# Shaping a nanobody against Toll-like receptor 2

Target, a Toll-like receptor 2 sequence from Melipona bicolor: MRIDARTFRVVFFLRTLDLRNNTIDRIESNAFLPLYNLHKLEPSEKRLHKLGAQQFNGLFVLNRLTLSRNAIANLDPLAFRDCSNLKELHLSGNELTTVPDAPRDLALLKTLNHGENRSSL

Starting binder, a 121-residue nanobody: EVQLVESGGGTVQPGGSLRLSCEVSGTGFKIYVSGWDRQAPGKQRELVATITIYGYTLYADSVKGRFAISRDKDKNTVYLEMNNLKPEDTAVYYCDVLYKDLRTGEPEHSWGQGTQVTVSS

The predicted pose of the binder on its target:
Amino acid sequence: MRIDARTFRVVFFLRTLDLRNNTIDRIESNAFLPLYNLHKLEPSEKRLHKLGAQQFNGLFVLNRLTLSRNAIANLDPLAFRDCSNLKELHLSGNELTTVPDAPRDLALLKTLNHGENRSSL
Amino acid sequence: EVQLVESGGGTVQPGGSLRLSCEVSGTGFKIYVSGWDRQAPGKQRELVATITIYGYTLYADSVKGRFAISRDKDKNTVYLEMNNLKPEDTAVYYCDVLYKDLRTGEPEHSWGQGTQVTVSS
């Protein structure tokens, strides 16, 4: 299952979106752009492999992003450029081999969870 | 304090055009997202178009190809060009902005008072 910007256009006032326990394996560029009021996002726990520069565009007020238990090995340096209010980023249980650079520019970040990554492969 | 001043509404024949403008004024803010919503009598408010600070746009399917959103980056003004207007476009159109108040650091969401667009034969 994949999601794109059309998926959420009628619920643009939504503040919390929990996508855990579904079959989402692909987030298209700008998929969450209509959800500019979103504060908490918990996308799929199963099949995401990489985060490009555009999947989280428009999430300017997002406080918490939970991407735990995906298969993320590649994280674009610009993946979180729009998420300037992000305070919690959870990347545990993925395929990352290093501490990712992308979140270092997030001035408000209080929690970066990236455990259980380096044991893969 | 941020103020939104809307203009450009009015009455037009089917097939006609209008240009809505929304000037966002004040000091100490940074706009993340600008947009237009509309509400027809007896209907729910619906998203018409949005544009981010980076120029990404989203349109409702009912207006795609007929309406164009744009912004003047230097003047904090957002425009809606409405072409080939139909009776079903009759509604009150609201400018809306999501911005950061630089004095408090808090995101805020504001709407204008609305401008009437009437498309009648």
């Amino acid at each position: 299952m994949r999601i794109d910007a059309r998926t959420f256009r009628v619920v643009f006032f939504l503040r919390t979106l929990d996508l855990r326990n579904n079959t989402i394996d692909r987030i298209e560029s700008n998929a969450f752009l209509p959800l500019y009021n979103l504060h908490k996002l918990e996308p799929s726990e199963k099949r995401l492999h990489k985060l490009g520069a555009q999947q989280f565009n428009g999430l300017f007020v997002l406080n918490r992003l939970t991407l735990s238990r995906n298969a993320i090995a590649n994280l674009d340096p610009l993946a979180f450029r729009d998420c300037s209010n992000l305070k919690e980023l959870h990347l545990s249980g993925n395929e990352l081999t290093t501490v990712p650079d992308a979140p270092r520019d997030l001035a408000l970040l209080k929690t970066l969870n990236h455990g259980e990554n380096r044991s893969s492969l | 304090e941020v103020q939104l001043v809307e203009s450009g509404g009015g009455t037009v024949q089917p097939g006609g055009s209008l240009r809505l403008s929304c000037e966002v004024s004040g000091t100490g803010f940074k706009i993340y997202v600008s947009g237009w919503d509309r509400q027809a009598p007896g209907k729910q408010r619906e998203l018409v178009a949005t544009i981010t600070i980076y120029g990404y746009t989203l349109y409702a399917d009912s207006v795609k190809g007929r309406f164009a959103i744009s912004r003047d980056k230097d003047k904090n003004t957002v425009y809606l060009e409405m072409n080939n207007l139909k009776p079903e476009d009759t509604a009150v159109y609201y400018c809306d902005v999501l911005y950061k108040d630089l004095r408090t650091g808090e995101p805020e969401h504001s709407w204008g008072q609305g401008t009437q667009v009437t498309v009648s034969s």

The site is made of target loops, where nonpolar and aromatic residues (Phe12, Leu33, Pro34, Tyr36, Phe60, Val61) lie among polar ones (Arg9, Asn37, Asn57, Arg81, Asp82, Asn85). All structures and changes in binding here are computed, not measured. Numbering is sequential along each chain, with no antibody scheme. Each mutant is made from, and compared with, the best design so far, called the baseline.

## The Phe60 and Pro34 surfaces

Where does the mutant changing tyrosine 32 to leucine stand against the baseline?

Result: About level, by prediction, so the baseline stays. In CDR1, Tyr32 rests against the target's Phe60 and hydrogen-bonds to its Asn85. Leucine keeps only the nonpolar contact, suggesting that the hydrogen bond adds little.

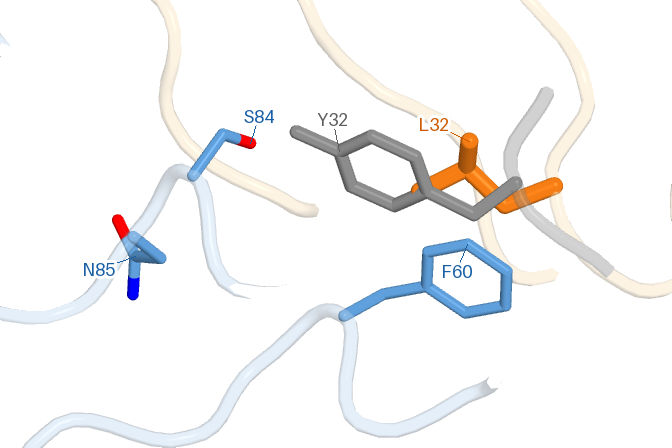
Tyrosine 32 to leucine near the target's Phe60, Ser84 and Asn85, with the old side chain gray, the new one orange and target residues blue. These views use one predicted model apiece and draw its polar contacts as dashes; some don't hold up in repeat predictions, and the text doesn't count them.

What happens to affinity on changing phenylalanine 29 to valine, leucine 58 to tryptophan and leucine 98 to histidine?

Result: Predicted affinity falls. Phe29 has no lasting target contact, while Leu58 in CDR2 touches the target's Pro34 and Leu98 in CDR3 meets its Tyr36 and Val61. The mutant cannot be placed reliably, and no single substitution can be blamed.

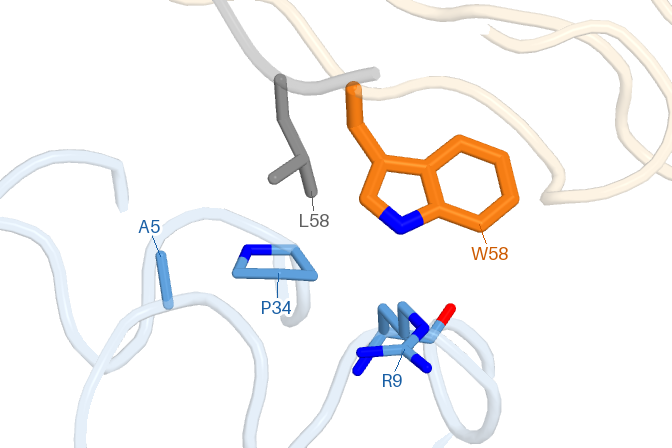
Leucine 58 to tryptophan near the target's Ala5, Arg9 and Pro34.

Is binding tighter or looser with leucine 58 to tryptophan, leucine 98 to glycine and histidine 109 to leucine?

Result: Looser, in the model. The binding position is again uncertain. Leu98 and His109 both lie against the target's Tyr36, so changing them may strip that ring of support, though the three effects cannot be separated.

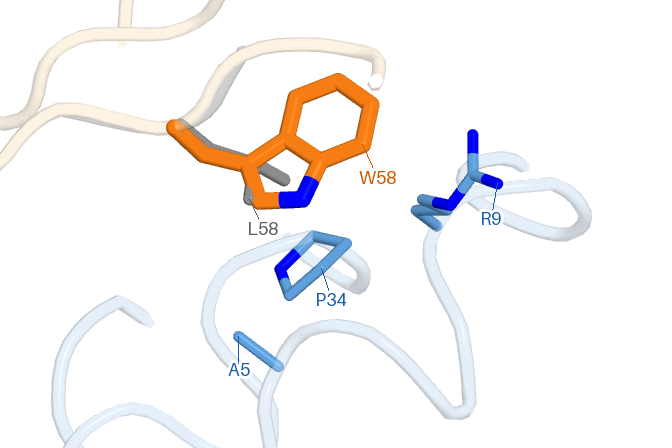
Leucine 58 to tryptophan, overlaid on the baseline's pose, near the target's Ala5, Arg9 and Pro34.

Would the mutant changing valine 33 to lysine outcompete the baseline?

Result: No, it is predicted to lose. Val33 in CDR1 nestles against the target's Tyr36 and Phe60. No dependable arrangement emerges with lysine, whose length and charge probably suit this aromatic pocket poorly.

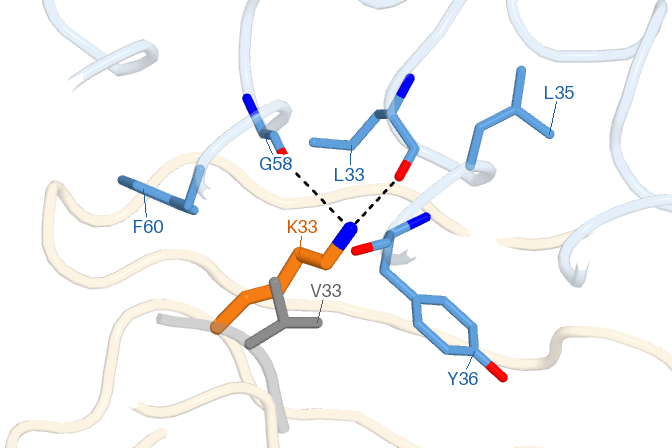
Valine 33 to lysine near the target's Leu33, Tyr36 and Phe60.

Is binding preserved, improved or reduced by tyrosine 32 to valine, tyrosine 56 to leucine and leucine 58 to tryptophan?

Result: Predicted binding improves, and this mutant becomes the baseline. Val32 keeps the Phe60 contact without the bond to Asn85. Leu56 still touches the target's Leu33 and Asn57 but gives up tyrosine's hydrogen bond to Arg81. Trp58 extends beyond Pro34 to Arg9 and Leu33, and hydrogen-bonds to the backbone of Ala5.

Elsewhere, the binder's Leu47 gains contact with Pro34 and Tyr36, and its Thr50 with Tyr36, while its Tyr54 leaves Asp82 and its Asp61 loses a salt bridge to Arg9. Tryptophan's broad ring is a plausible contributor, but it is never tested alone and also appears in two losing mutants.

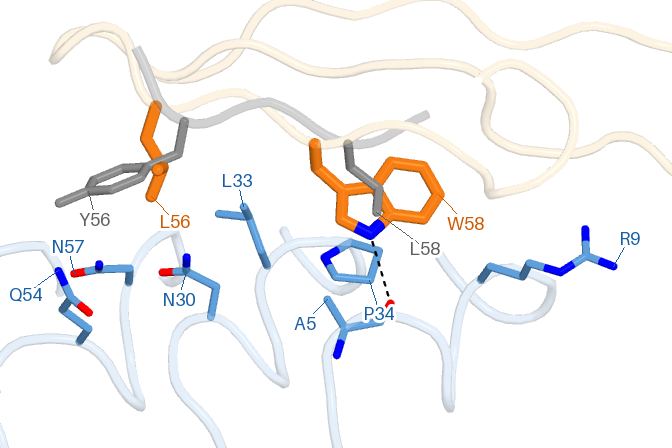
Tyrosine 56 to leucine and leucine 58 to tryptophan near the target's Ala5, Arg9, Leu33, Pro34 and Asn57.

## Around Tyr36 and the neighboring loops

Does the interface fit better with threonine 52 to leucine, proline 107 to glutamine and histidine 109 to valine?

Result: No, predicted binding is far worse. In the baseline, Thr52 touches the target's Phe60, Pro107 touches Val61, and His109 lies against Tyr36 while hydrogen-bonding to Asn37. Valine cannot supply that bond, but with three changes and no reliable placement, the cause stays open.

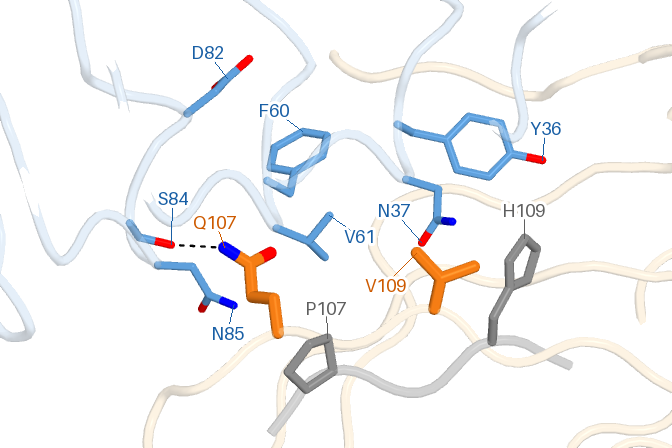
Proline 107 to glutamine and histidine 109 to valine near the target's Tyr36, Asn37 and Val61.

Where does changing tyrosine 54 to isoleucine leave the binder?

Result: Behind the baseline, by prediction. Tyr54 in CDR2 now leans on the target's Phe60, with Arg81 and Asp82 nearby. The mutant's position is uncertain; short, branched isoleucine may lack the reach and polar tip this spot favors.

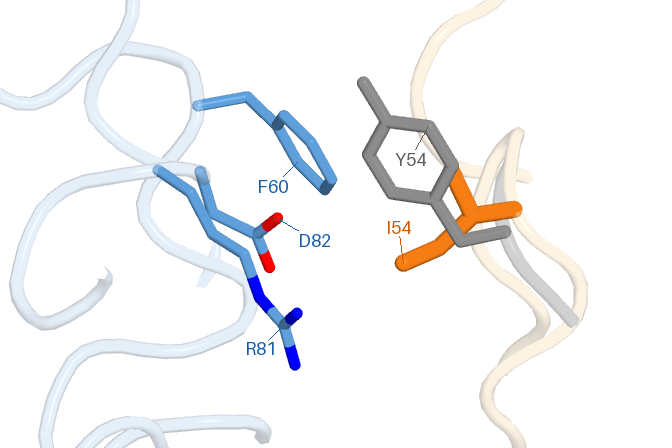
Tyrosine 54 to isoleucine near the target's Phe60, Arg81 and Asp82.

What happens to affinity on changing histidine 109 to phenylalanine?

Result: Predicted affinity falls sharply, and no convincing complex forms. Phenylalanine offers a ring for the target's Tyr36 but cannot hydrogen-bond to Asn37. Histidine's polar nitrogens, or its smaller size, seem to matter.

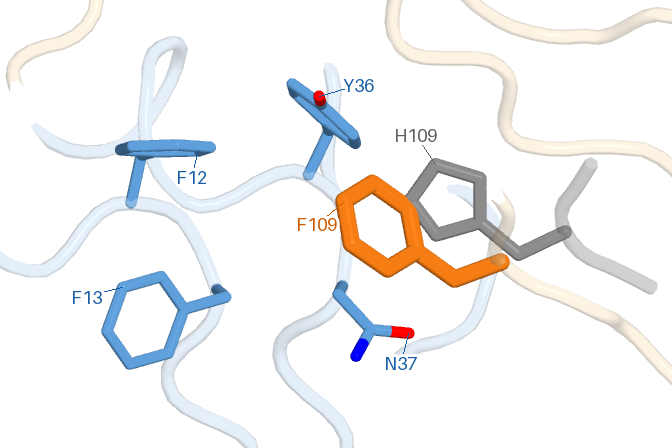
Histidine 109 to phenylalanine near the target's Phe12, Phe13, Tyr36 and Asn37.

Is binding tighter or looser with aspartate 96 to serine?

Result: Tighter, in the model, and Ser96 joins the baseline. Both side chains hydrogen-bond to the target's Tyr36, but serine does so without bringing a charge to this largely nonpolar surface, which may explain the gain. The binder's Lys100 also gains a hydrogen bond to the backbone of Phe60, and His109 adds one to Tyr36 and fits against Asn37.

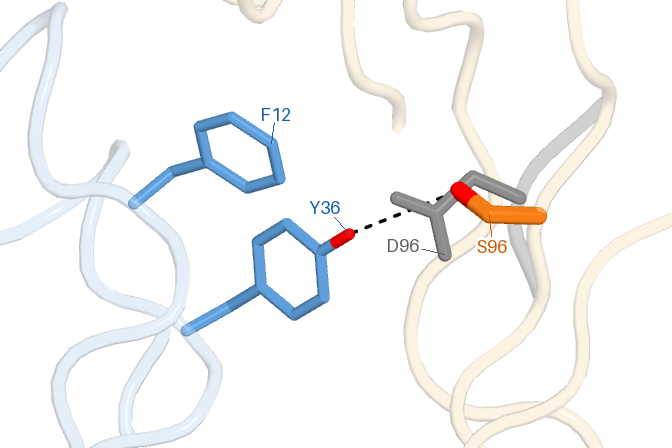
Aspartate 96 to serine near the target's Phe12 and Tyr36.

Would the mutant changing leucine 56 to isoleucine outcompete the baseline?

Result: No, it is expected to lose. Both isomers touch the target's Leu33 and Asn57, so the local contacts do not explain why. Farther off, the binder's Tyr54 regains contact with Asp82 while its Lys100 loses a hydrogen bond to Asn85, hinting at a small shift in seating.

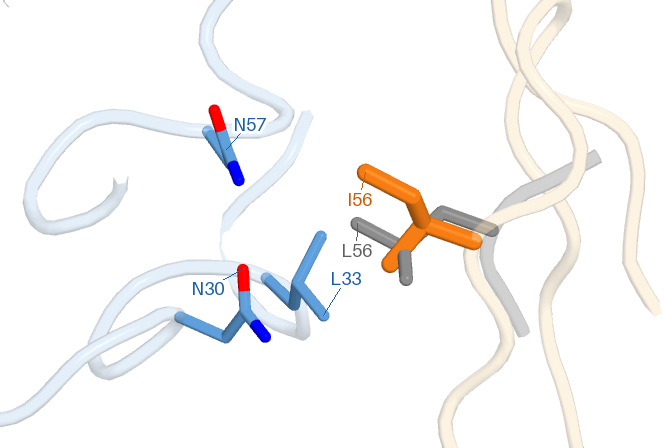
Leucine 56 to isoleucine near the target's Asn30, Leu33 and Asn57.

Is binding preserved, improved or reduced by leucine 98 to glycine?

Result: Greatly reduced, by prediction, with no trustworthy placement. Leu98 spans the target's Tyr36 and Val61. Glycine has no side chain to fill that space and may also loosen CDR3. This could account for the earlier loss involving Gly98.

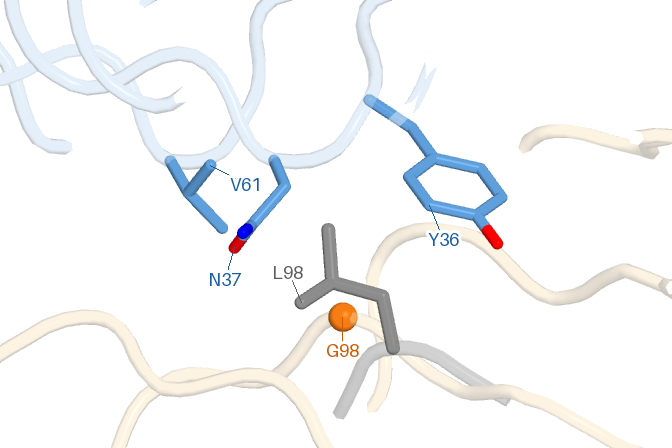
Leucine 98 to glycine near the target's Tyr36, Asn37 and Val61.

Does the interface fit better with proline 107 to threonine?

Result: No, predicted binding worsens. Threonine still touches the target's Val61, but the binder's Lys100 loses its hydrogen bonds to Ser84 and the Phe60 backbone. Proline's rigid ring may hold CDR3 in a shape that presents this lysine.

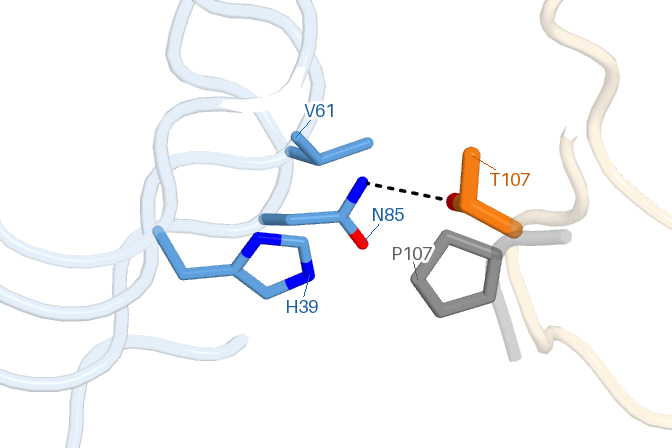
Proline 107 to threonine near the target's His39, Val61 and Asn85.

## The Asp82 edge and CDR3

Where does the mutant changing tyrosine 54 to arginine stand against the baseline?

Result: Ahead, by prediction, and Arg54 is carried forward. It trades tyrosine's contact with the target's Phe60 for a salt bridge to Asp82, a hydrogen bond to Asn57 and contact with Arg81. These gains apparently outweigh both the nearby positive charge of Arg81 and the loss of contact between the binder's Leu56 and the target's Leu33.

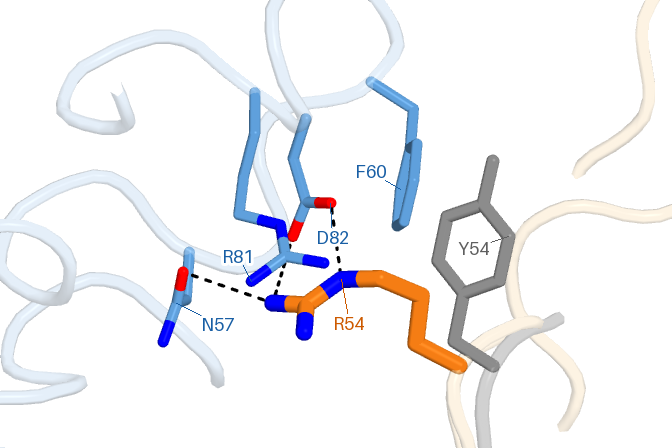
Tyrosine 54 to arginine near the target's Asn57, Phe60, Arg81 and Asp82.

What happens to affinity with arginine 54 to glycine, leucine 98 to phenylalanine and glycine 105 to alanine?

Result: Predicted affinity drops steeply, and the mutant cannot be positioned with confidence. Gly54 cannot bridge to the target's Asp82, and Phe98 may crowd Tyr36 and Val61. Gly105 only grazes Asn85 in the baseline. Their separate costs are unknown.

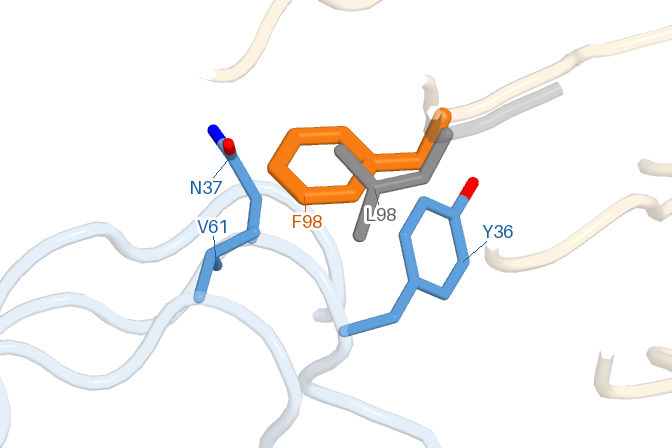
Leucine 98 to phenylalanine near the target's Tyr36, Asn37 and Val61.

Is binding tighter or looser with arginine 54 to leucine, leucine 98 to histidine and proline 107 to aspartate?

Result: Much looser, in the model, with no settled complex. The chemistry is reversed on both sides: a nonpolar residue replaces the partner of the target's Asp82, while polar ones replace the partners of its Val61. Any of these could contribute.

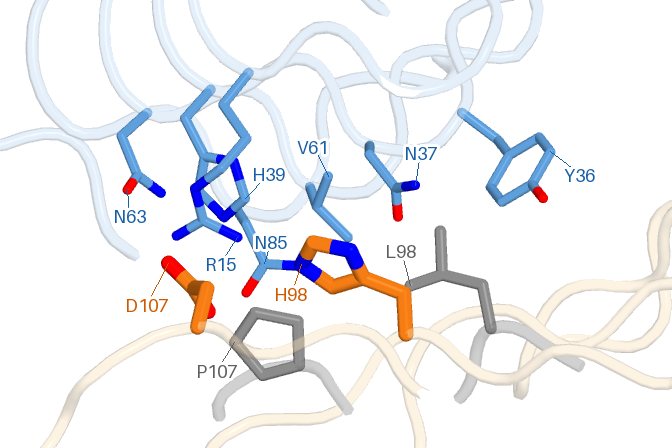
Leucine 98 to histidine and proline 107 to aspartate near the target's Tyr36, Asn37, His39 and Val61.

Would a mutant with arginine 54 to leucine, leucine 98 to proline and glycine 105 to arginine outcompete the baseline?

Result: No, it is predicted to lose heavily, and its placement is unclear. Leu54 cannot form the salt bridge, Pro98 may distort CDR3 beside the target's Tyr36, and Arg105 adds bulk near its Asn85. Again the effects are entangled.

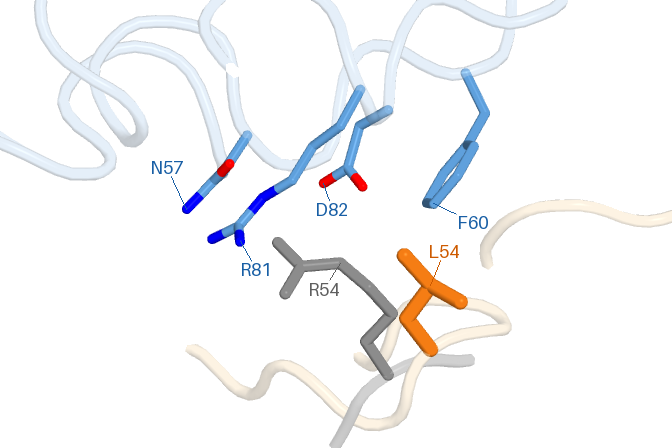
Arginine 54 to leucine near the target's Asn57, Phe60, Arg81 and Asp82.

## CDR1 and the aromatic pocket

Is binding preserved, improved or reduced by serine 34 to methionine?

Result: Roughly preserved, by prediction, so Ser34 stays. Neither side chain makes lasting contact with the target. The binder's Asp61 recovers its salt bridge to Arg9, without evident benefit.

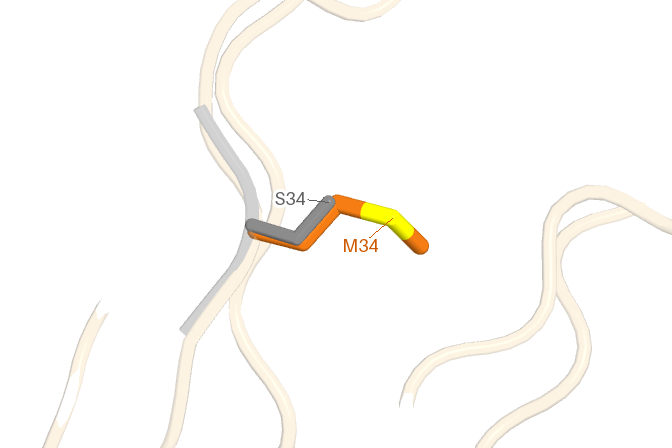
Serine 34 to methionine, with no target residue close enough to draw.

Does the interface fit better with valine 33 to phenylalanine?

Result: No, predicted binding worsens. Phenylalanine still meets the target's Tyr36 and Phe60, but the binder's Lys100 loses its contact and backbone hydrogen bond with Phe60, along with its bond to Asn85. The larger ring may push these surfaces apart; like lysine, it probably overfills a space suited to valine.

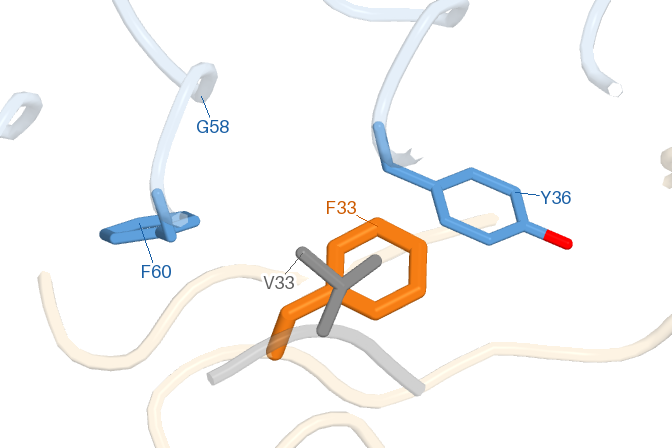
Valine 33 to phenylalanine near the target's Tyr36, Gly58 and Phe60.

## What the target wants

The best design carries Val32, Arg54, Leu56, Trp58 and Ser96. It is predicted to bind far better than the starting nanobody, with moderate confidence in the modelled interface.

Final sequence: EVQLVESGGGTVQPGGSLRLSCEVSGTGFKIVVSGWDRQAPGKQRELVATITIRGLTWYADSVKGRFAISRDKDKNTVYLEMNNLKPEDTAVYYCSVLYKDLRTGEPEHSWGQGTQVTVSS

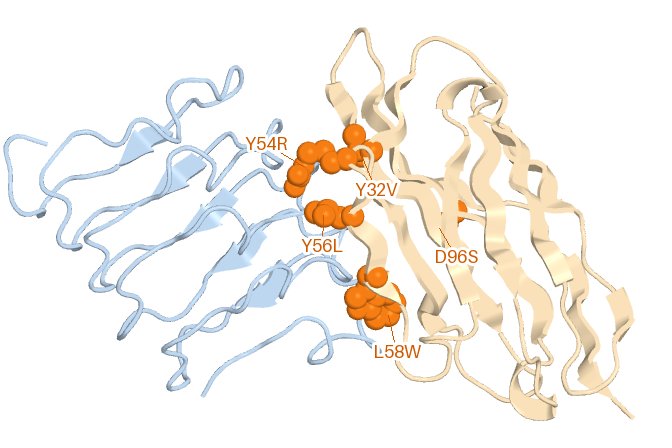
The final complex, with the target pale blue, the binder pale orange and side chains that differ from the start shown as orange spheres.

The predictions favor a snug nonpolar core over the target's Tyr36, Phe60 and Val61, built from compact Val33 and medium-sized Leu98. Beside it, they favor small, neutral Ser96 and the polar ring of His109 as hydrogen-bond partners for Tyr36, with histidine also reaching Asn37. Pro107 appears to help Lys100 reach Phe60, Ser84 and Asn85.

In CDR2, they favor long, positive Arg54 facing the target's Asp82, and leucine over isoleucine at 56. Trp58 covers Arg9, Leu33 and Pro34, although its benefit is seen only together with Val32 and Leu56. Binder positions 32 and 34 look more tolerant.

The predictions argue against lysine or a bulky ring at 33, a short nonpolar residue at 54, an empty space at 98, threonine at 107 and a purely nonpolar ring at 109.